User: How can a nanobody grip a site on ketosteroid isomerase where oily side chains, which favor burial, lie among charges that favor water?

Target: MSQAAQKAAISQYYASLAAMDRDGWLEVLAADAVIYDPVGKPPLRVQENSPKFFDLLSRFYKQFAIVQDYVFIVGQKAAVKWTMRVVAINERTAKAEGISVFEFDKQGKIALIESYWDEASIKGQLAG

Starting nanobody: QVQLQESGGGLVQAGGSLRLSCAAAGRTDDIEMMGWFRQAPGKEREFVGTMFFLINITYYADSVKGRFIISRDNAKNTVYLQMNSLKPEDTAVYYCAADDFSLLFFGEYDYWGQGTQVTVSS

Folding the sequences together gives this model.
């Protein structure tokens, strides 16, 4: 699959999260995809994802945006440096940076995501 | 690592009230969200409501909104479900659940209690 198609899939993954769009999110993911976000916590297994996930996410965040600062693709893997900016429903704001590694299957679907970032920093910024 | 114990279930007449408790023990420092689910016989487990500790906000399923209230006692690591104006359709086993709160993946409750029976007679 072309690098343009791989970049489009990554862009759709983040745009779907920001829009709370489960269908668009599932569209670029392999059915058996596994997401470590952040690495060190139990993974999300896409085949076991609850529809309530996005409902709860939308009840916590007022605004949610992840910008892809750099994308590097080699073979069926990509490394993405990103910046996340959020506004929680209580109007508090937070910013974080991280790196995610994506792995694509032969059909061009995202099969594995490993995200490296300091979640505690975001929690500290949002805590009341 | 975290143990949850529900209590307060029982038999109550329609229109009545009941308060459930969920005590958390063990490594509770990382628990940032606790919620309630219920399961009636022959039905799937259903979300009732949750409290996001980090931002001190509660959220309820439409079926219980305005009748059920979630509250917390931090000193006792206890979350309550106050159930008012109970209906026969509220009859279920009620489960407490806790989540160590991932900012991107809410609703993957990792810890569950054993459940407490609530029966609402007409």
């Amino acid at each position: 699959m072309s690098q343009a198609a791989q970049k489009a899939a990554i862009s759709q993954y983040y745009a779907s999260l920001a829009a709370m769009d489960r269908d668009g999110w599932l569209e670029v993911l392999a059915a058996d995809a596994v997401i470590y976000d952040p690495v060190g916590k139990p993974p999300l297994r896409v085949q076991e994802n609850s529809p309530k996930f996005f409902d709860l996410l939308s009840r916590f965040y007022k605004q949610f945006a992840i910008v892809q600062d750099y994308v590097f693709i080699v073979g069926q893997k990509a490394a993405v440096k990103w910046t996340m900016r959020v506004v929680a429903i209580n109007e508090r704001t937070a910013k974080a940076e991280g790196i995610s590694v994506f792995e694509f299957d032969k059909q061009g679907k995202i099969a594995l995501i490993e995200s490296y970032w300091d979640e505690a920093s975001i929690k500290g910024q949002l805590a009341g | 690592q975290v143990q949850l114990q529900e209590s307060g279930g029982g038999l109550v007449q329609a229109g009545g009230s009941l308060r459930l408790s969920c005590a958390a023990a063990g490594r509770t420092d990382d628990i940032e969200m606790m919620g309630w689910f219920r399961q009636a016989p022959g039905k799937e487990r259903e979300f009732v409501g949750t409290m996001f500790f980090l931002i001190n906000i509660t959220y309820y399923a439409d079926s219980v909104k305005g009748r059920f209230i979630i509250s917390r006692d931090n000193a006792k690591n206890t979350v309550y479900l106050q159930m008012n104006s109970l209906k026969p359709e509220d009859t279920a086993v009620y489960y407490c659940a806790a989540d160590d709160f991932s900012l991107l993946f809410f609703g993957e409750y990792d810890y569950w209690g054993q459940g407490t029976q609530v029966t609402v007679s007409s």

Advisor: It has to cover the oily surface while leaving polar groups a partner or access to solvent. Every structure and binding effect here comes from computation, not experiment. Numbering runs sequentially along each chain, not by an antibody scheme, and substitutions are always in the binder.

User: Do isoleucine 55 to leucine and phenylalanine 105 to glycine cost us any binding?

Advisor: No, predicted binding improves, and this becomes the working design. In CDR2, Leu55 keeps target Asn90 and trades target Phe60 for Ile89. In CDR3, Gly105 gives up the ring's contacts with target Ile35, Asp37, Leu44 and Phe53. The binder repositions, so glycine may permit a better overall fit, though neither substitution is tested alone.

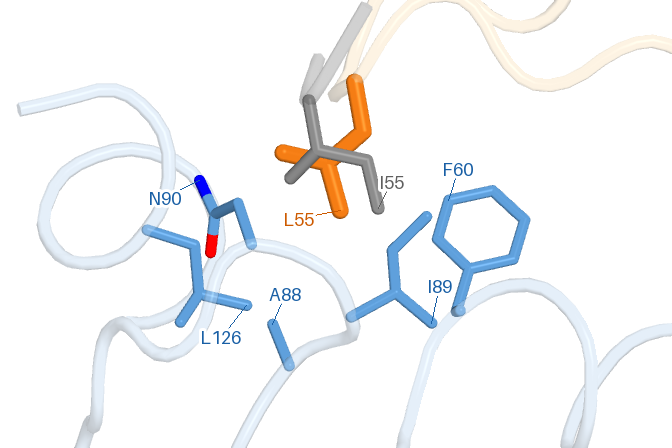
Isoleucine 55 to leucine near target Phe60, Ile89 and Asn90, with the old side chain gray, the new orange and target residues blue. These views use one predicted model apiece and draw its polar contacts as dashes; the text goes by what most predictions agree on, which may be fewer bonds.

User: Is binding lower or higher after aspartate 99 to arginine, serine 102 to threonine and aspartate 110 to glutamate?

Advisor: Much lower, by prediction, so the working design stays. Among these CDR3 positions, 99 has no steady contact either way, 102 leaves target Lys41, and Glu110 only grazes target Pro42. The pose moves, and binder Leu54 and Phe101 lose target Phe60. The charge reversal at 99 might disturb the loop, but the contacts identify no culprit.

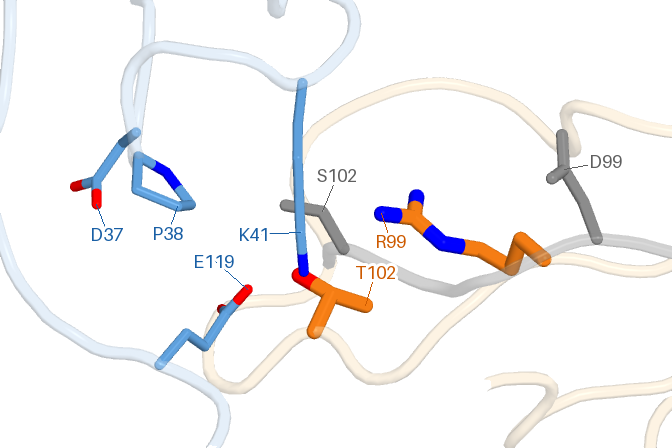
Serine 102 to threonine and aspartate 99 to arginine, with target Asp37, Pro38, Lys41 and Glu119.

User: Is the variant with serine 102 to aspartate and phenylalanine 106 to tyrosine an upgrade or a downgrade?

Advisor: A predicted downgrade, so we drop it. Asp102 only brushes target Lys41 and Pro42. Tyr106 leaves target Leu56 to lie against Lys52 and hydrogen bond with Asn49. Exchanging an oily contact for polar ones may be a poor trade, even with binder Asp100 gaining a salt bridge to target Lys123.

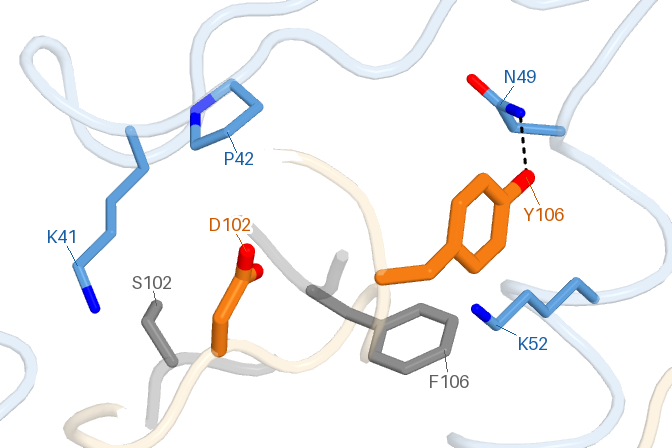
Phenylalanine 106 to tyrosine and serine 102 to aspartate, old binder overlaid on the new pose, with target Lys41, Pro42, Asn49 and Lys52.

User: Would isoleucine 57 to valine, glycine 107 to serine and glutamate 108 to isoleucine compromise the hold?

Advisor: Unlikely; the modelled hold tightens, and all three carry forward. The smaller Val57 moves from target Arg59 and Phe60 to Ile89 and Asn90. Ser107 and Ile108 lightly touch target Lys52, with position 108 leaving Pro42. As the binder reseats, its Phe52 and framework Phe47 reach target Arg59, so the gain may lie in the new pose.

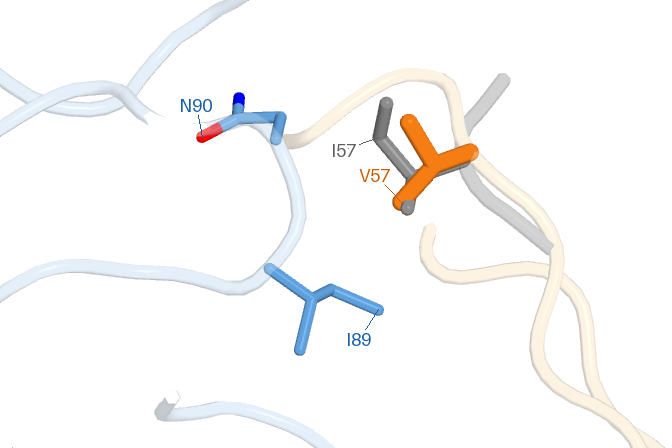
Isoleucine 57 to valine, old binder overlaid on the new pose, with target Ile89 and Asn90.

User: Would phenylalanine 52 to isoleucine and leucine 103 to tyrosine make the binder better?

Advisor: Probably not; it looks far worse and is set aside. In CDR2, Ile52 keeps target Phe60 but loses Arg59 and Ile89, which the broad ring spans. Tyr103 retains leucine's partners, target Phe60, Glu119, Ile122 and Lys123, and adds Tyr61. Either the lost ring or crowding at 103 could outweigh that addition.

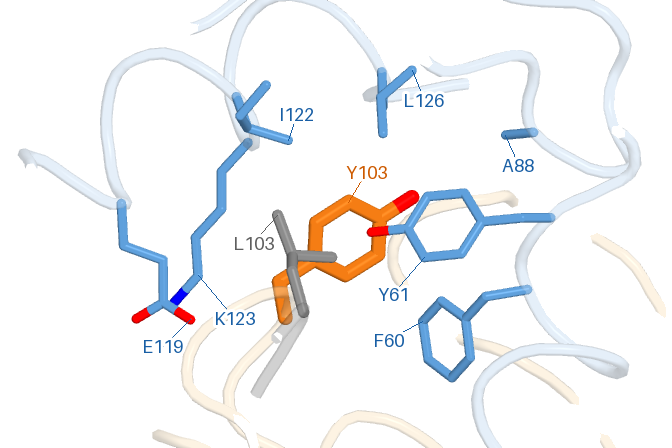
Leucine 103 to tyrosine among target Phe60, Tyr61, Glu119, Ile122 and Lys123.

User: Could serine 102 to asparagine and aspartate 110 to glutamate weaken the interaction?

Advisor: Yes, they likely weaken it, and neither is kept. Like serine, Asn102 just skims target Asp37, Pro38 and Glu119. Asp110 forms a salt bridge with target Lys52 that Glu110 misses in this variant, a plausible source of the loss.

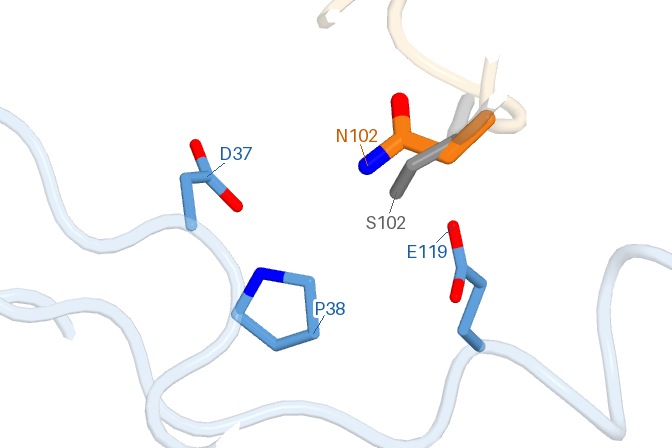
Serine 102 to asparagine beside target Asp37, Pro38 and Glu119.

User: Do methionine 33 to phenylalanine, asparagine 56 to tyrosine and leucine 103 to valine cost us anything?

Advisor: Yes, a great deal of predicted binding, so the working design stands. Phe33 in CDR1 swaps target Leu56 for Phe60, and Tyr56 in CDR2 loses target Gly128. The shorter Val103 trades target Phe60 and Lys123 for Met84 and Trp117. The pose shifts, and binder Leu54 loses its backbone hydrogen bond to target Gly128, suggesting these shapes unsettle both CDR2 and CDR3.

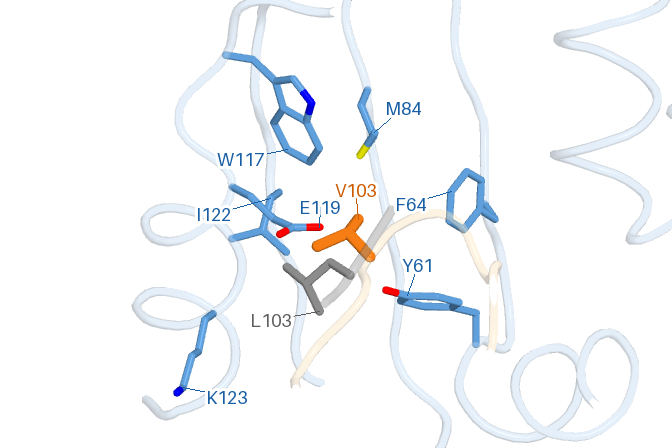
Leucine 103 to valine among target Met84, Trp117, Glu119, Ile122 and Lys123.

User: Is binding lower or higher after threonine 58 to alanine and serine 102 to threonine?

Advisor: Higher in the model, giving a new working design. Position 58 in CDR2 still grazes target Ile89, and Thr102 stays at the fringe of target Asp37 and Glu119. The contacts don't explain the gain. Thr102 also appears in an earlier, much poorer variant, so its companions evidently matter.

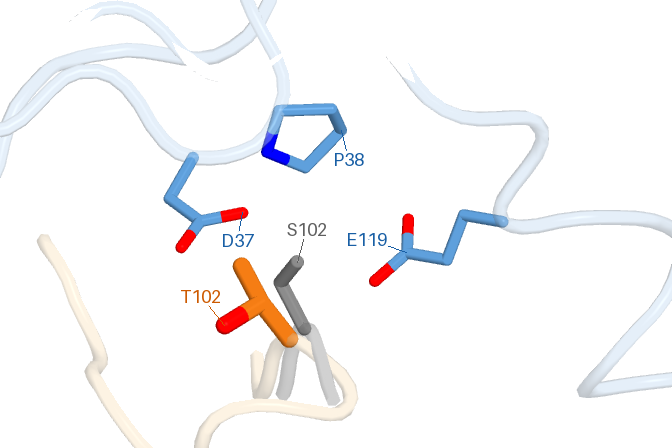
Serine 102 to threonine near target Asp37, Pro38 and Glu119.

User: Are leucine 54 to tyrosine and aspartate 99 to tryptophan an upgrade or a downgrade?

Advisor: A large predicted downgrade, and both are discarded. In CDR2, Tyr54 keeps the backbone bond to target Gly128 but exchanges Ala127 for Phe60, while binder Leu103 loses target Lys123. Neutral Trp99 forfeits the salt bridge that aspartate now makes with target Lys52. Both bulk and lost charge could contribute.

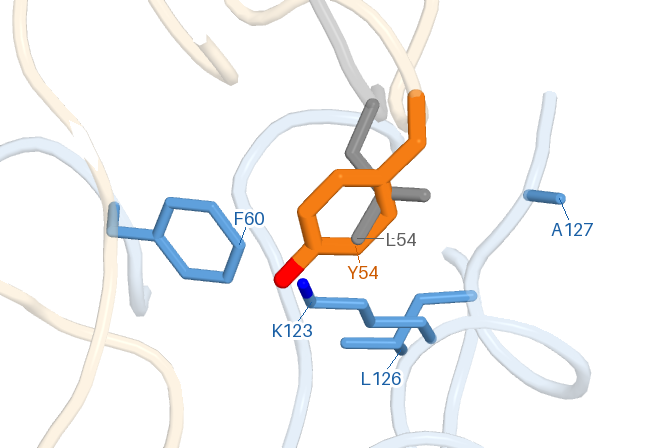
Leucine 54 to tyrosine beside target Phe60, Lys123, Leu126 and Ala127.

User: Would leucine 55 to alanine and glycine 105 to arginine compromise the hold?

Advisor: Yes, that is the prediction, so we keep neither. Ala55 preserves its backbone hydrogen bond to target Asn90 but is too short to reach Ala88 and Leu126. Arg105 brings a long, charged chain where glycine borders oily target Phe53, Leu56 and Leu57, and makes only glancing contacts. Binder Leu103 also loses target Phe60 and Lys123.

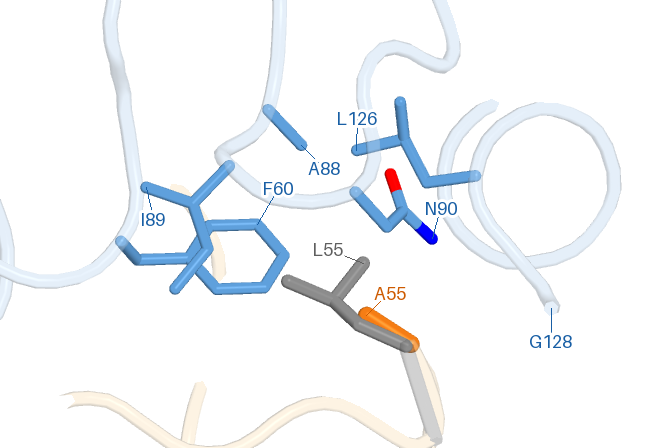
Leucine 55 to alanine among target Phe60, Ala88, Asn90 and Leu126.

User: Would asparagine 56 to glycine, tyrosine 109 to glutamate and aspartate 110 to glutamate make the binder better?

Advisor: Probably, yes; predicted binding rises, and all three join the working design. Positions 56 and 109 shed only faint contacts, with target Gly128 and Lys52 respectively. This time Glu110 preserves the salt bridge to target Lys52. Binder Thr102, Leu104 and Phe106 gain target Pro38, Tyr61 and Ile35 respectively, so the benefit may come from CDR3 settling differently.

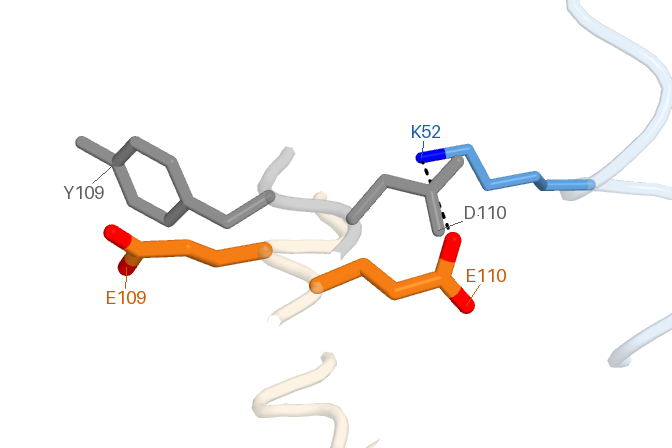
Aspartate 110 to glutamate and tyrosine 109 to glutamate, with target Lys52.

User: Could glutamate 32 to arginine and methionine 33 to serine weaken the interaction?

Advisor: Unlikely; they should strengthen it, and both carry forward. In CDR1, Glu32 pairs with target Lys123, whereas Arg32 pairs with target Glu119, despite the like charge of Lys123 nearby. Ser33 gives up methionine's contact with target Leu56. The new salt bridge may suit this pose better, although removing methionine's bulk could also help.

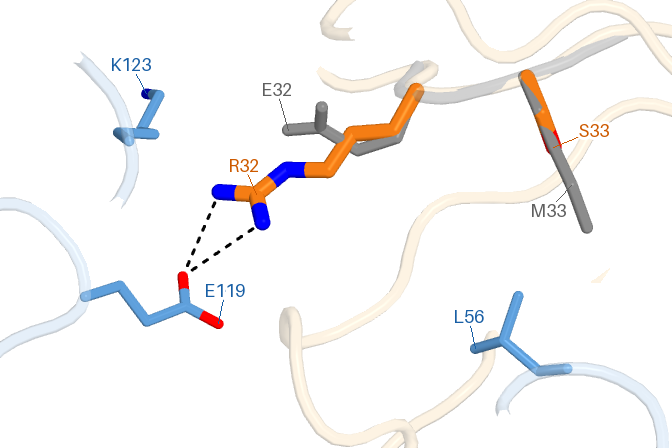
Glutamate 32 to arginine and methionine 33 to serine, with target Leu56, Glu119 and Lys123.

User: Do arginine 32 to lysine, phenylalanine 101 to tyrosine and threonine 102 to isoleucine cost us binding?

Advisor: Yes, predicted binding falls, and the working design is unchanged. All three positions lose steady contact: 32 with target Glu119, 101 with target Leu56 and Phe60, and 102 with target Pro38 and Lys41. Positive charge alone seems insufficient at 32, and tyrosine's hydroxyl may suit the oily patch poorly.

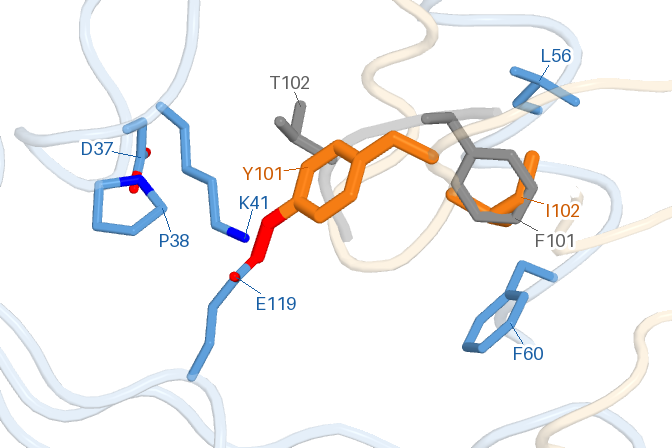
Threonine 102 to isoleucine and phenylalanine 101 to tyrosine, old binder overlaid on the new pose, with target Pro38, Lys41, Leu56 and Phe60.

User: Is binding lower or higher after arginine 32 to asparagine and glycine 105 to alanine?

Advisor: Lower, as modelled, so neither stays. Short, neutral Asn32 loses the bridge to target Glu119. Ala105 sits more firmly against target Phe53, Leu56 and Leu57, but binder Phe106 loses its backbone hydrogen bond to target Leu44. Even a methyl group may push the loop out of place.

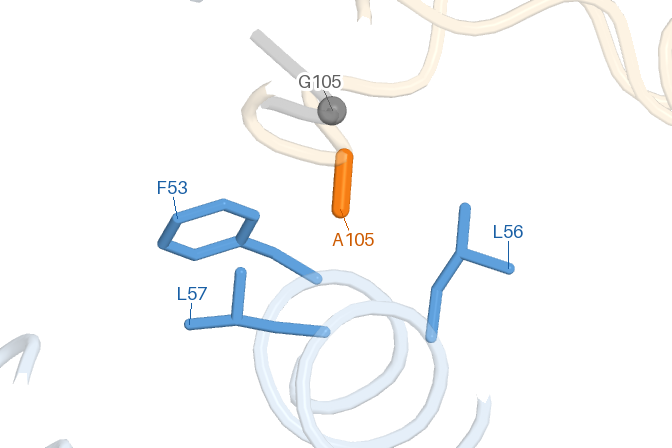
Glycine 105 to alanine against target Phe53, Leu56 and Leu57.

User: Are leucine 55 to tyrosine and valine 57 to leucine an upgrade or a downgrade?

Advisor: A steep downgrade in the prediction, and we drop both. Tyr55 hydrogen bonds to the backbone of target Phe60 but loses Leu126 and the bond to Asn90. Binder Leu57 and Tyr59 both lose target Ile89. These larger side chains probably pry CDR2 from the target's loop.

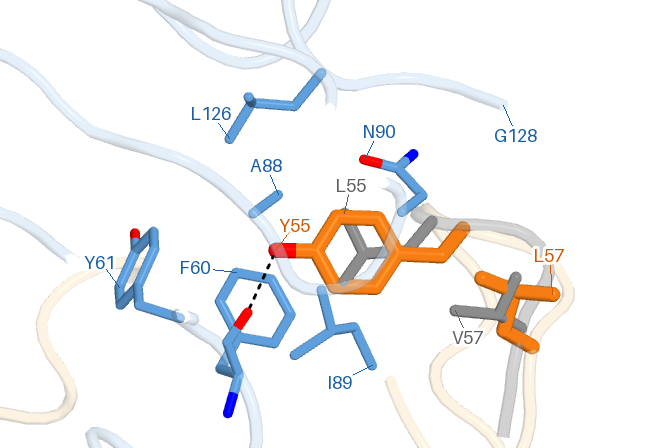
Leucine 55 to tyrosine and valine 57 to leucine, with target Phe60, Ile89, Asn90 and Leu126.

User: Would arginine 32 to tyrosine, leucine 54 to tryptophan and threonine 102 to isoleucine compromise the hold?

Advisor: Yes, the computed hold is much weaker, so none is kept. Tyr32 cannot form the salt bridge to target Glu119, and Ile102 again loses target Pro38 and Lys41. Trp54 adds target Phe60 and Leu126 but loses the backbone bond to Gly128, while binder Leu55 and Tyr59 leave target Ile89. The large ring may displace its neighbors.

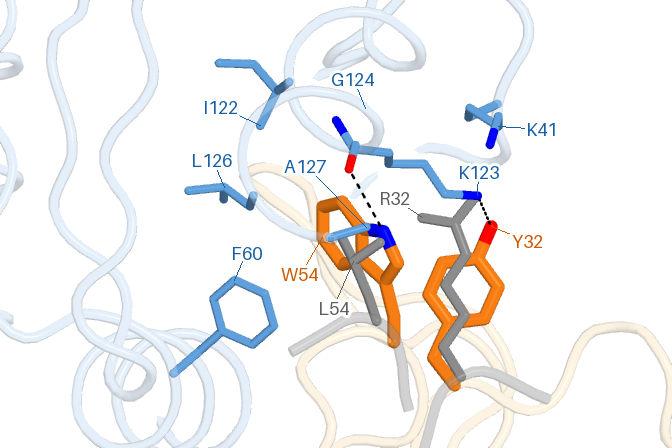
Leucine 54 to tryptophan and arginine 32 to tyrosine, with target Phe60, Lys123, Leu126 and Ala127.

User: Which design comes out best?

Advisor: The working design that acquires Arg32 and Ser33. It is predicted to bind far better than the start, with a confidently modelled interface.

Final sequence: QVQLQESGGGLVQAGGSLRLSCAAAGRTDDIRSMGWFRQAPGKEREFVGTMFFLLGVAYYADSVKGRFIISRDNAKNTVYLQMNSLKPEDTAVYYCAADDFTLLGFSIEEYWGQGTQVTVSS

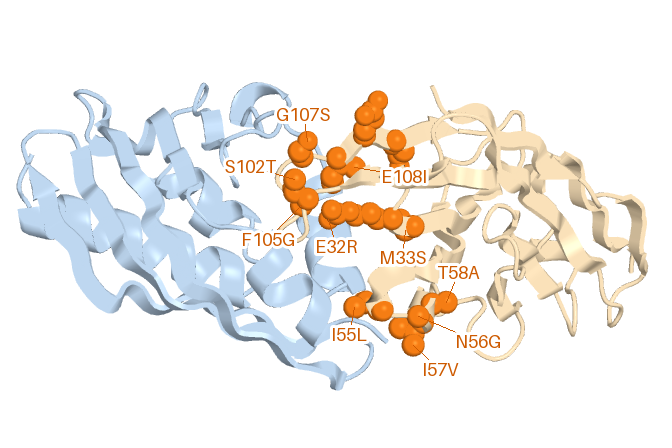
The final complex, target pale blue and binder pale orange, with side chains that differ from the start as orange spheres.

User: What does this target want from a binder?

Advisor: The predictions favor an oily center with charge pairs at its edges, though grouped substitutions make each position's preference an inference.

Binder Phe52 and Phe101 cover target Leu56 and Phe60, and binder Phe106 meets target Ile35, Leu44 and Phe53. Medium aliphatic side chains suit binder positions 54, 55, 57, 103 and 104: leucines against the target's terminal helix and Trp117, and valine at 57 beside target Ile89. Backbone hydrogen bonds to target Leu44, Tyr61, Asn90, Glu119 and Gly128 anchor the loops. At the edges, binder Arg32 pairs with target Glu119 and binder Glu110 with target Lys52. Glycine is favored at binder position 105 and threonine at 102.

The predictions argue against aromatic rings at binder positions 54, 55 and 103, tyrosine at 101 or 106, shortening Leu55 or Leu103, and giving up those salt bridges. An extra contact seems to offer little when it displaces the rest of the loop.